The target is VacJ, a protein from Lewinellaceae, and the sequence used here may be just one domain of it. The site is a patch of helix and loop where aromatic side chains lie beside charged ones, and the binder is a nanobody.

Target sequence: MDIFDINRYALILTPSTALLKWAISEQPELGEDIDLDDTADLATVFLLPDFAEMEEAEDWVEAHYATLLENLLEEWIADDNLWPDRFEYSHFEKYADYTLSNIVIDTVDASYDEEESD

Starting nanobody: QVQLVETGGGLVQPGGSLRLSCTASGFRIQFYNMHWVRQAPGKGLEWLSGIDFKDDEKFYADSVKGRFTISRDNAKNTLYLQMNSLQPDDTAVYFCAKTPDSDSSGLMAYWGQGTQVTVSS

Predicted complex (target, then binder):
Amino acid sequence: MDIFDINRYALILTPSTALLKWAISEQPELGEDIDLDDTADLATVFLLPDFAEMEEAEDWVEAHYATLLENLLEEWIADDNLWPDRFEYSHFEKYADYTLSNIVIDTVDASYDEEESD
Amino acid sequence: QVQLVETGGGLVQPGGSLRLSCTASGFRIQFYNMHWVRQAPGKGLEWLSGIDFKDDEKFYADSVKGRFTISRDNAKNTLYLQMNSLQPDDTAVYFCAKTPDSDSSGLMAYWGQGTQVTVSS
């Protein structure tokens, strides 16, 4: 198995406990499938540019928080009439948890990915 | 448009209780700091209570702490003020208020027409 450092930042975006509780309040049957104490499989990974410093990755998140929040709300709060009429950073802070990693390793050969064109 | 409508006021004897409601339209109260204020006859506005968006923490002025309870029902888009142990000094028009944004400490971007509470024997 070859290991390839792809020179990208990874953003791991997870719905916060507040977002999950809100989603369950709108659709109670979700509560049967969600463990609020174990949310690791709810994360979405975004591959970000290769920043020189971690601070640049943090700045990217702050600059794009509204798009990231929209992505979460599209997944968890299907009725967009329930969304804020205008996204604010404090909404992202309440409803999203994230981490950044500057080491991303791809274990898949890039030639395989290039051959899968459909 | 943004609109706040307060109801539940009335005449009550000293020691009595009332529950005020504030129904919002044009926005969802879930995403904002929400407050109750009042204006006694011939006086300025007095802040009474607030509920914080970030952590849902509740705050009270010393004059009402222990007697009044703020709450909200996000599904009904309604803010409440349970008022117990009412005294003549609580006579006022009561208003709910919305801050301009989700983390603003400023009050009074929008407020309703108010509801009259009169405490009199």
């Amino acid at each position: 198995m070859d290991i390839f450092d792809i020179n990208r930042y990874a953003l791991i975006l997870t719905p916060s406990t507040a977002l999950l509780k809100w989603a369950i309040s709108e659709q109670p049957e979700l509560g049967e499938d969600i463990d609020l104490d174990d949310t690791a499989d709810l994360a979405t990974v975004f591959l970000l540019p290769d920043f020189a410093e971690m601070e640049e990755a943090e700045d990217w998140v702050e600059a794009h928080y509204a798009t990231l929040l929209e992505n979460l709300l599209e997944e968890w709060i299907a009725d967009d009439n329930l969304w804020p009429d205008r996204f604010e950073y404090s909404h992202f802070e309440k409803y999203a948890d994230y981490t950044l990693s500057n080491i991303v390793i791809d274990t898949v050969d890039a030639s395989y990915d290039e051959e899968e064109s459909d | 448009q943004v609109q706040l409508v307060e109801t539940g006021g009335g005449l009550v004897q000293p020691g009595g209780s009332l529950r005020l409601s504030c129904t919002a339209s044009g926005f969802r109260i879930q995403f904002y700091n929400m407050h109750w204020v009042r204006q006694a006859p011939g006086k300025g506005l007095e802040w009474l209570s607030g509920i914080d968006f970030k952590d849902d923490e509740k705050f009270y002025a010393d004059s009402v702490k222990g007697r009044f309870t703020i709450s909200r029902d996000n599904a009904k888009n309604t803010l409440y003020l349970q008022m117990n142990s009412l005294q003549p000094d609580d006579t006022a028009v009561y208003f709910c208020a919305k801050t301009p944004d989700s983390d603003s400490s400023g009050l009074m971007a929008y407020w309703g027409q108010g509801t009259q509470v009169t405490v009199s024997s």

On the target, helices supply W22, N81, L82, S90, H91, E93, K94 and Y95, while loops supply W83, P84, D85 and E88. Numbering runs sequentially along each chain, with no antibody scheme. All structures and binding effects here are computed rather than measured, and may be mistaken. Each candidate makes several swaps in the parent, the best nanobody so far, and is compared with it.

Problem: What do R28K, P100L and S102A do to the starting nanobody?

Solution: Computed binding is about unchanged, and the parent stays. In CDR1, R28 rests against target L82, whereas lysine also reaches W83, hydrogen bonds to the N81 and W83 backbones and forms a salt bridge with D85. In CDR3, alanine loses serine's side-chain hydrogen bonds to target E88 and S90, and position 100 makes no lasting contact. Binder Q30 and F53 also lose their hold on target Y95, so gains and losses may cancel.

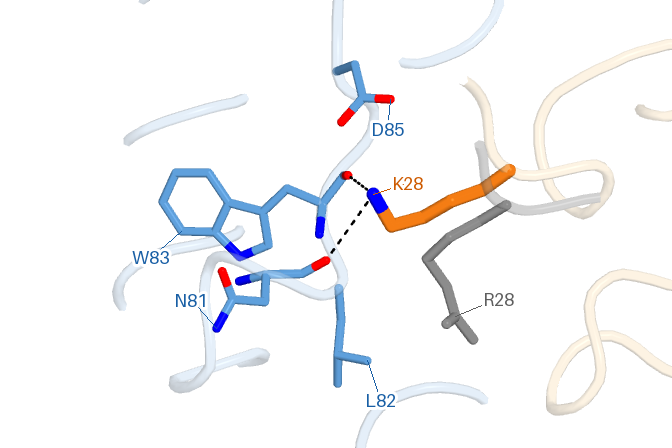
R28K beside target N81, L82, W83 and D85, with the old side chain gray, the new one orange and target residues blue. Only one of the repeated predictions is pictured each time, with dashes for its possible hydrogen bonds; the text counts only contacts that most of the models share.

Problem: How does a candidate with Y32K and D103Y fare?

Solution: Predicted affinity decreases sharply. In the parent, Y32 of CDR1 hydrogen bonds to target D85, and D103 of CDR3 sits near the like charge of target E88. The candidate cannot be placed reliably on the target. Any relief of repulsion may be outweighed by losing the tyrosine at 32 or adding bulk at 103.

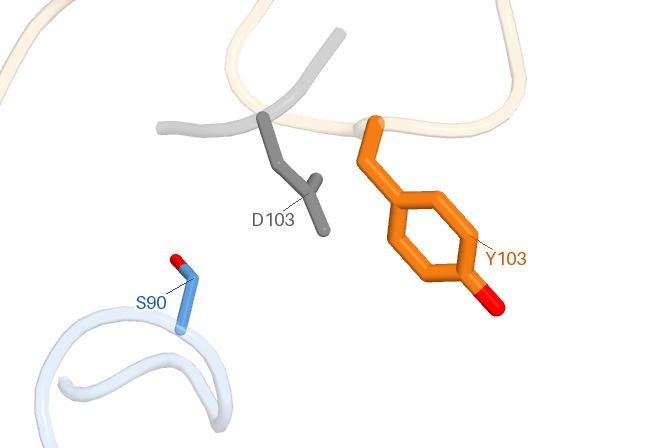
D103Y near target S90, with the candidate laid onto the parent's pose.

Problem: What follows from M34V, K54F and T99S?

Solution: Computed binding goes up, and this candidate becomes the parent. In CDR2, K54 only grazes target K94, another positive residue, while phenylalanine lies against E93 and K94. A ring can cover the hydrocarbon stems of these charged side chains, which may explain the gain. Positions 34 and 99 have no lasting target contact, though they could contribute indirectly.

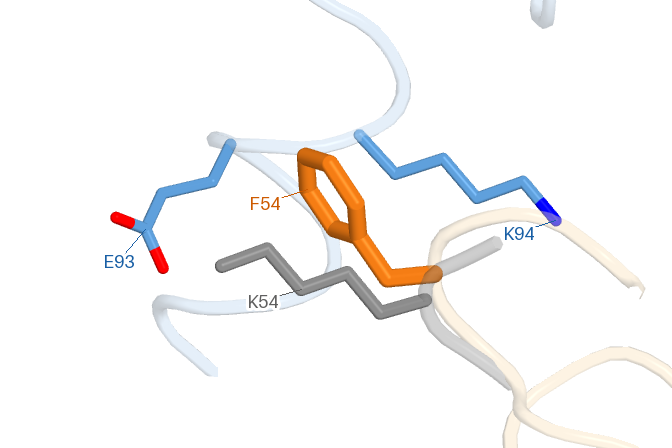
K54F with target E93 and K94.

Problem: What happens with F31M and F53V?

Solution: The pair is expected to hurt badly. Binder F31, in CDR1, nestles among target W22, W83, P84, H91 and Y95, and F53, in CDR2, lies against S90, H91, K94 and Y95. Their backbones hydrogen bond to H91 and K94, respectively. No dependable pose emerges after the swaps, suggesting that hydrophobic character alone cannot replace both broad, flat rings.

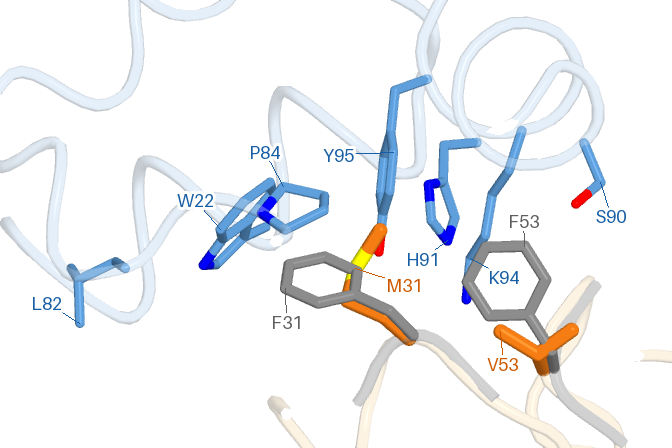
F31M and F53V laid onto the parent's pose, with target W22, L82, P84, S90, H91, K94 and Y95.

Problem: How does the interface respond to F53L and F54D?

Solution: Computed binding goes down steeply, and the binding arrangement becomes uncertain. The parent's neighbouring CDR2 rings together cover target S90, H91, E93, K94 and Y95. Leucine offers less surface, and aspartate would bring a negative charge near E93. Either could be responsible.

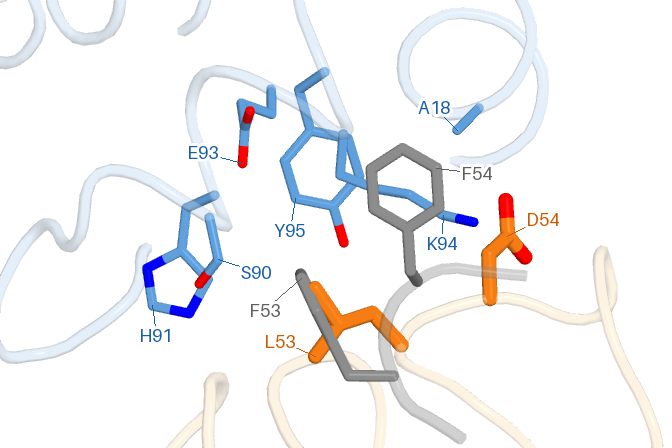
F53L and F54D with target A18, S90, H91, E93, K94 and Y95.

Problem: What is the effect of F27M with F31S?

Solution: There is a large decrease in predicted affinity, with no trustworthy pose. In CDR1, F27 only brushes target D85, whereas F31 sits in the target's aromatic cluster. A small, polar serine would leave much of that space empty, making F31S the likelier cause.

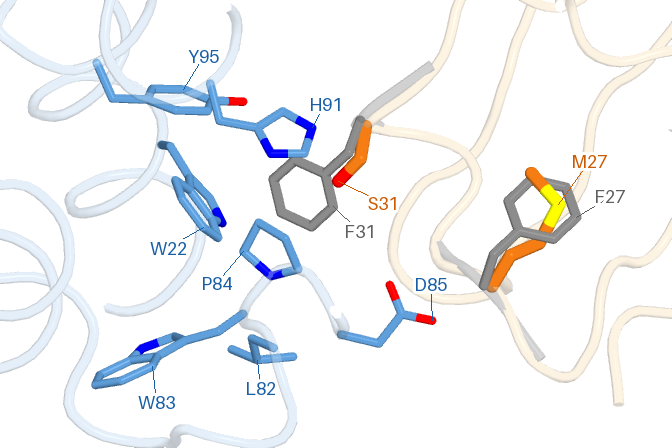
F31S and F27M laid onto the parent's pose, with target W22, L82, W83, P84, D85, H91 and Y95.

Problem: What comes of G26Y, F31Y and F54Y?

Solution: These swaps are expected to hurt a great deal. Binder Y26 skims target D85 as glycine does, Y54 stays against E93 and K94, and Y31 keeps the ring's neighbours. Position 31 trades its backbone hydrogen bond to target H91 for a bond to the L82 backbone, while binder Q30 and F53 lose contact with target Y95. The added hydroxyls may shift the fit, but the contacts do not fully explain so large a loss.

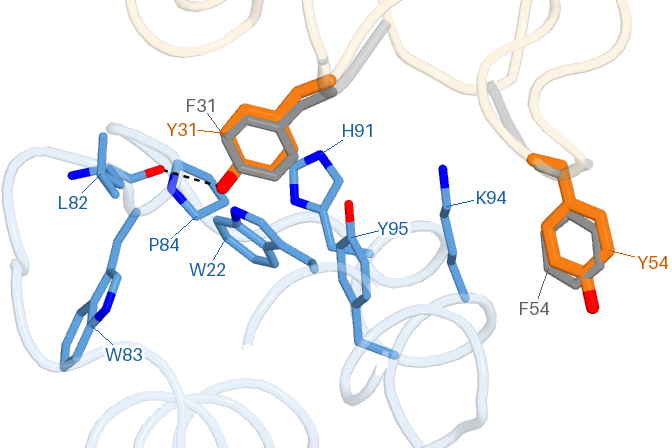
F31Y and F54Y with target W22, L82, W83, P84, H91, K94 and Y95.

Problem: How do the CDR1 swaps F27T, R28K and F31Y compare with the parent?

Solution: Computed binding goes down. Threonine loses a faint contact with target D85. Lysine exchanges arginine's hold on target L82 for hydrogen bonds to the N81 and W83 backbones and a salt bridge with D85. Binder Y31 again bonds to the L82 backbone, and F53 again comes away from target Y95, hinting that a hydroxyl at 31 disturbs the adjacent packing.

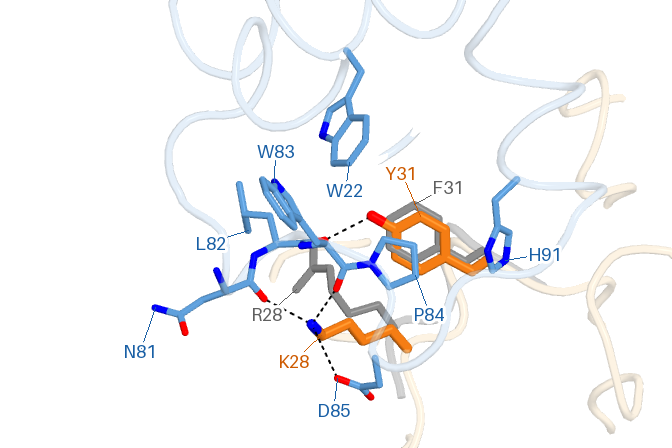
F31Y and R28K with target W22, N81, L82, W83, P84, D85 and H91.

Problem: What does pairing R28K with K58A do?

Solution: Predicted affinity increases, and both swaps pass into a new parent. Arginine at 28 engages only target L82. Lysine still rests there, but also bonds to the N81 and W83 backbones and pairs with D85, an oxygen-rich setting that seems to suit its compact positive tip. Binder Q30 loses its bond to target Y95, while F54 gains contact with S90. Position 58 in CDR2 has no steady contact, yet K58A may share the credit.

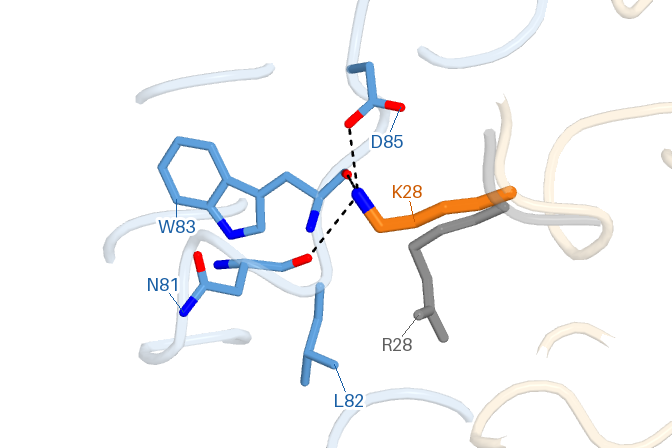
R28K with target N81, L82, W83 and D85.

Problem: Where do F31D and F53L lead?

Solution: Computed binding goes far down, and no convincing pose is found. Aspartate would put a charge where F31 meets target W22, W83 and P84, and burying a charge among nonpolar groups is generally costly. Leucine probably also covers target H91 and Y95 less well than F53 does.

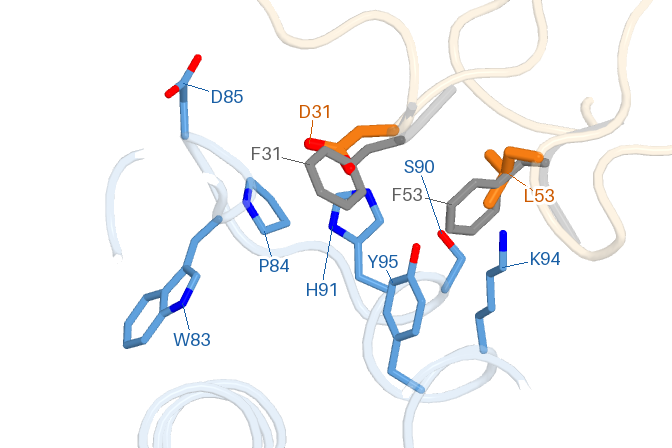
F31D and F53L laid onto the parent's pose, with target W83, P84, D85, S90, H91, K94 and Y95.

Problem: What about Y32I, D56N and S102G?

Solution: Predicted affinity decreases greatly. Binder Y32, which in this parent hydrogen bonds to target E88, becomes an isoleucine with no lasting contact. In CDR2, the salt bridge from D56 to target K94 becomes a hydrogen bond from neutral asparagine. Glycine at 102 only grazes E88, where serine bonds to E88 and S90 and touches H91. These losses probably add up.

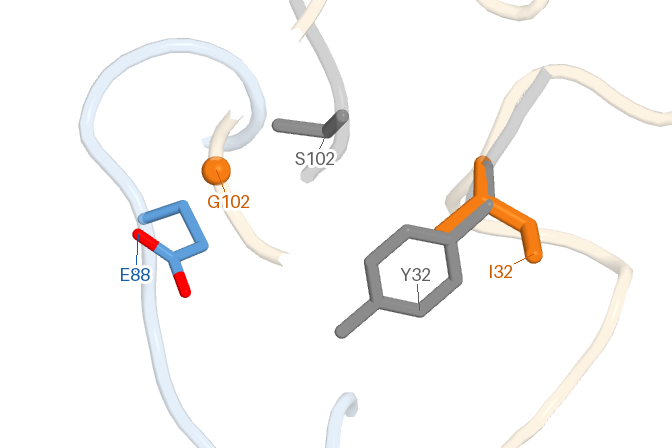
S102G and Y32I near target E88, with the parent laid onto the candidate's pose.

Problem: How does the combination of Y32K, F54H and S102N turn out?

Solution: It is expected to hurt severely, and its placement is unresolved. The swaps alter both binder residues that bond to target E88, and put a more polar ring where F54 meets S90 and K94. Lysine might seem a natural partner for E88, but opposite charge is apparently not enough in this combination.

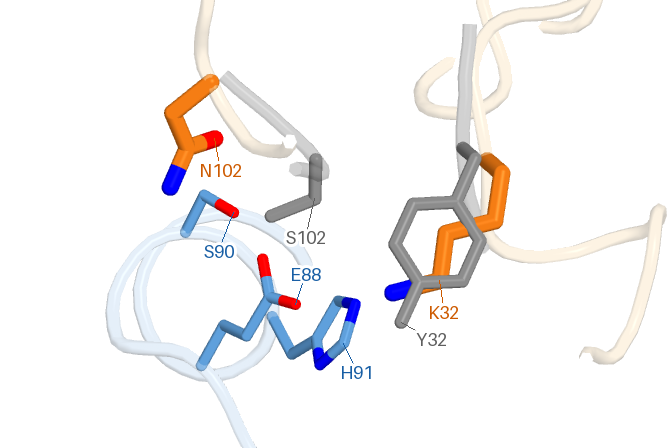
Y32K and S102N laid onto the parent's pose, with target E88, S90 and H91.

Problem: What changes with K28R, L107G and M108I?

Solution: Predicted affinity decreases. Arginine contacts only target L82, giving up lysine's bonds to N81, W83 and D85, and binder F54 leaves target S90. This fits a preference for lysine at 28. CDR3 positions 107 and 108 have no steady target contact, although their swaps could alter the loop's shape.

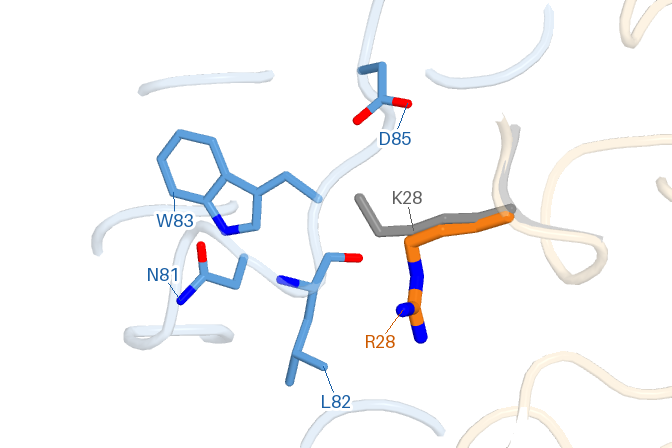
K28R with target N81, L82, W83 and D85.

Problem: What do P100R, S102A and L107E do in CDR3?

Solution: Together they are expected to help, and the candidate becomes the parent. Alanine keeps the backbone hydrogen bond to target E88 but loses serine's side-chain bonds to E88 and S90 and its contact with H91. Positions 100 and 107 make no lasting contact before or after, so the contacts do not explain the gain.

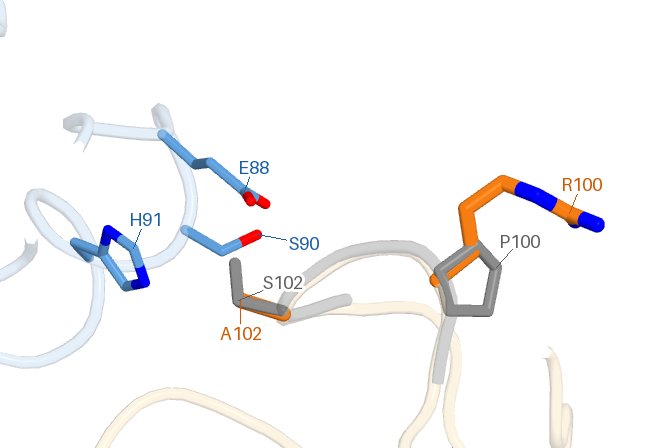
S102A and P100R with target E88, S90 and H91.

Problem: What is the result of Y32R and D101E?

Solution: Computed binding goes down heavily, leaving no reliable pose. Arginine replaces the tyrosine that bonds to target E88, while glutamate at 101 retains a negative charge that the parent holds near E88. As with lysine, a flexible positive chain may be a poor substitute for the rigid ring at 32.

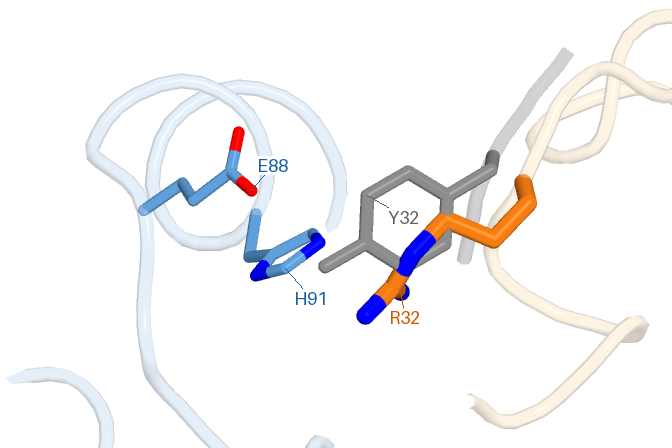
Y32R laid onto the parent's pose, with target E88 and H91.

Problem: How does a candidate carrying V34M, E57D and A102S compare?

Solution: Its predicted affinity decreases markedly. Serine adds side-chain hydrogen bonds to target E88 and S90, and binder F54 shifts from S90 to E93. Positions 34 and 57 have no steady target contact. The contacts offer no clear cause, and the extra hydrogen bonds do not rescue the candidate.

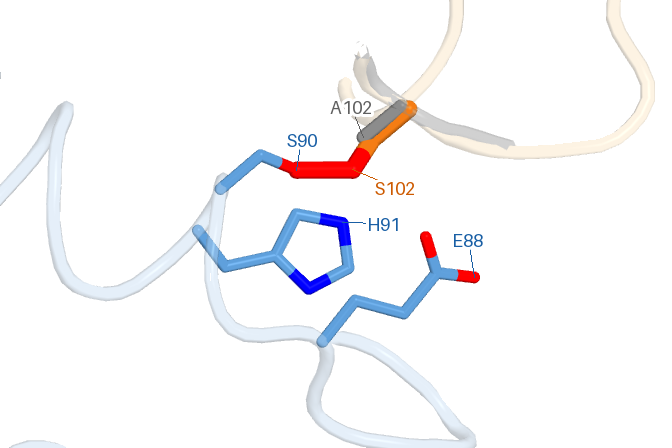
A102S with target E88, S90 and H91.

Problem: What happens when F27Y, Y32L and F53P come together?

Solution: The set is expected to hurt greatly, and its pose is uncertain. Leucine cannot reproduce the hydrogen bond from Y32 to target E88. Proline removes the F53 ring and constrains a backbone that bonds to target K94. Both seem likelier causes than the swap at 27, where the parent only brushes target D85.

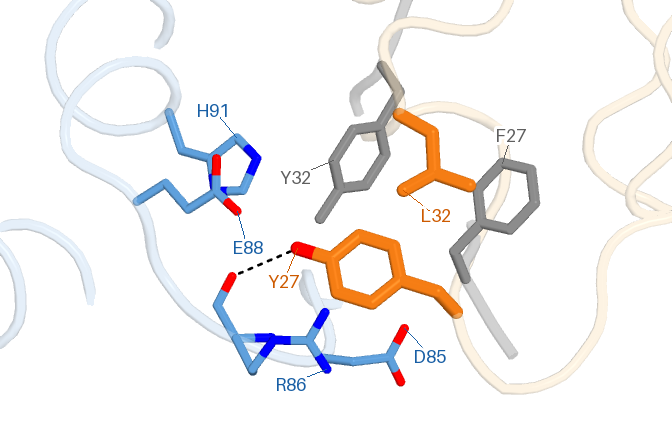
F27Y and Y32L with target D85, R86, E88 and H91.

Problem: What do F53L and F54I do in CDR2?

Solution: Computed binding goes down. Leucine keeps the backbone bond to target K94 but loses the ring's packing, and isoleucine meets S90 and E93 instead of S90 and K94. Binder Y32 also releases target E88. New contacts, including binder Q30 with target Y95 and a salt bridge from binder D101 to target R86, apparently fail to compensate.

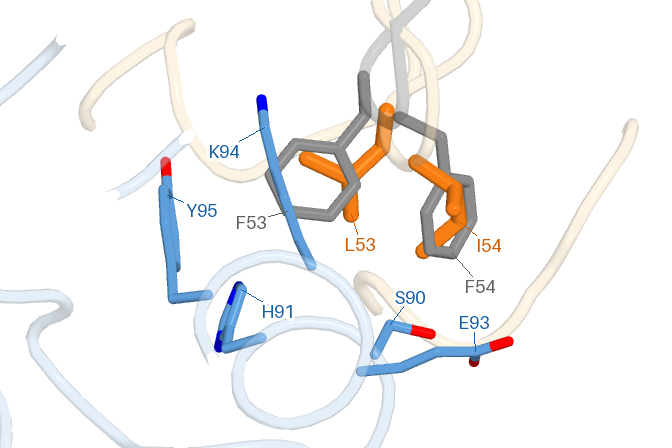
F53L and F54I with target S90, H91, E93, K94 and Y95.

Problem: What follows from F27K, Q30Y and A102E?

Solution: Predicted affinity decreases steeply. Lysine gains a salt bridge with target D85, but Y30 only skims W22, against which glutamine rests. Glutamate at 102 bonds to target S90, loses the backbone bond to E88 and lies against that acidic residue, where repulsion is plausible. Binder F31 and Y32 also lose their hydrogen bonds to target H91 and E88.

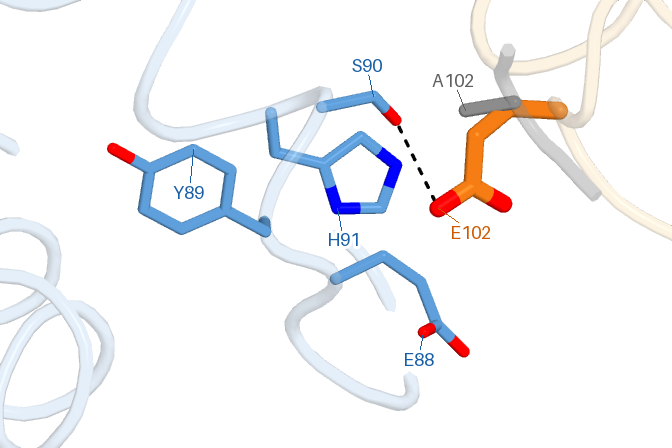
A102E with target E88, Y89, S90 and H91.

The best design overall carries R28K, M34V, K54F, K58A, T99S, P100R, S102A and L107E. Its computed binding is far above that of the starting nanobody, and its interface is predicted with confidence.

Final nanobody: QVQLVETGGGLVQPGGSLRLSCTASGFKIQFYNVHWVRQAPGKGLEWLSGIDFFDDEAFYADSVKGRFTISRDNAKNTLYLQMNSLQPDDTAVYFCAKSRDADSSGEMAYWGQGTQVTVSS

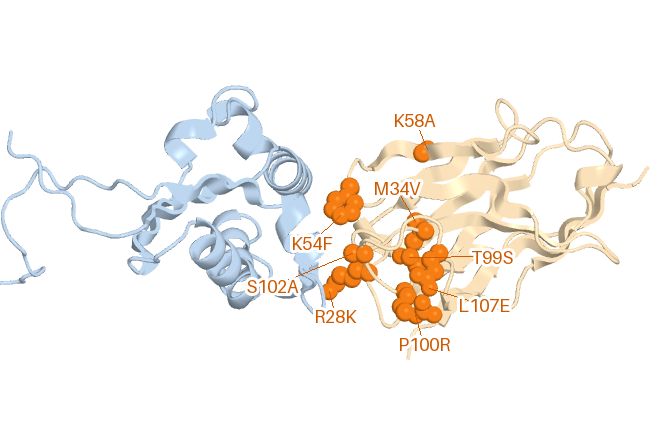
The whole final complex, with the target pale blue, the binder pale orange and side chains that differ from the start as orange spheres.

Against this target, the predictions favor an aromatic core in the binder: F31 among target W22, W83, P84, H91 and Y95, F53 against S90, H91, K94 and Y95, and F54 beside S90 and K94. Around it, they favor lysine at 28 for target D85 and the nearby backbone, glutamine at 30 against W22, tyrosine at 32 for E88, and aspartate at 56 for K94. At binder position 102, a small alanine that preserves the backbone bond to E88 appears sufficient.

The predictions disfavor candidates that shrink the rings at 31 or 53, add a hydroxyl or charge at 31, replace Y32, or put an acid at 54 or 102 near the target's glutamates. Because the swaps all come in groups, each of these preferences for a single position remains an inference.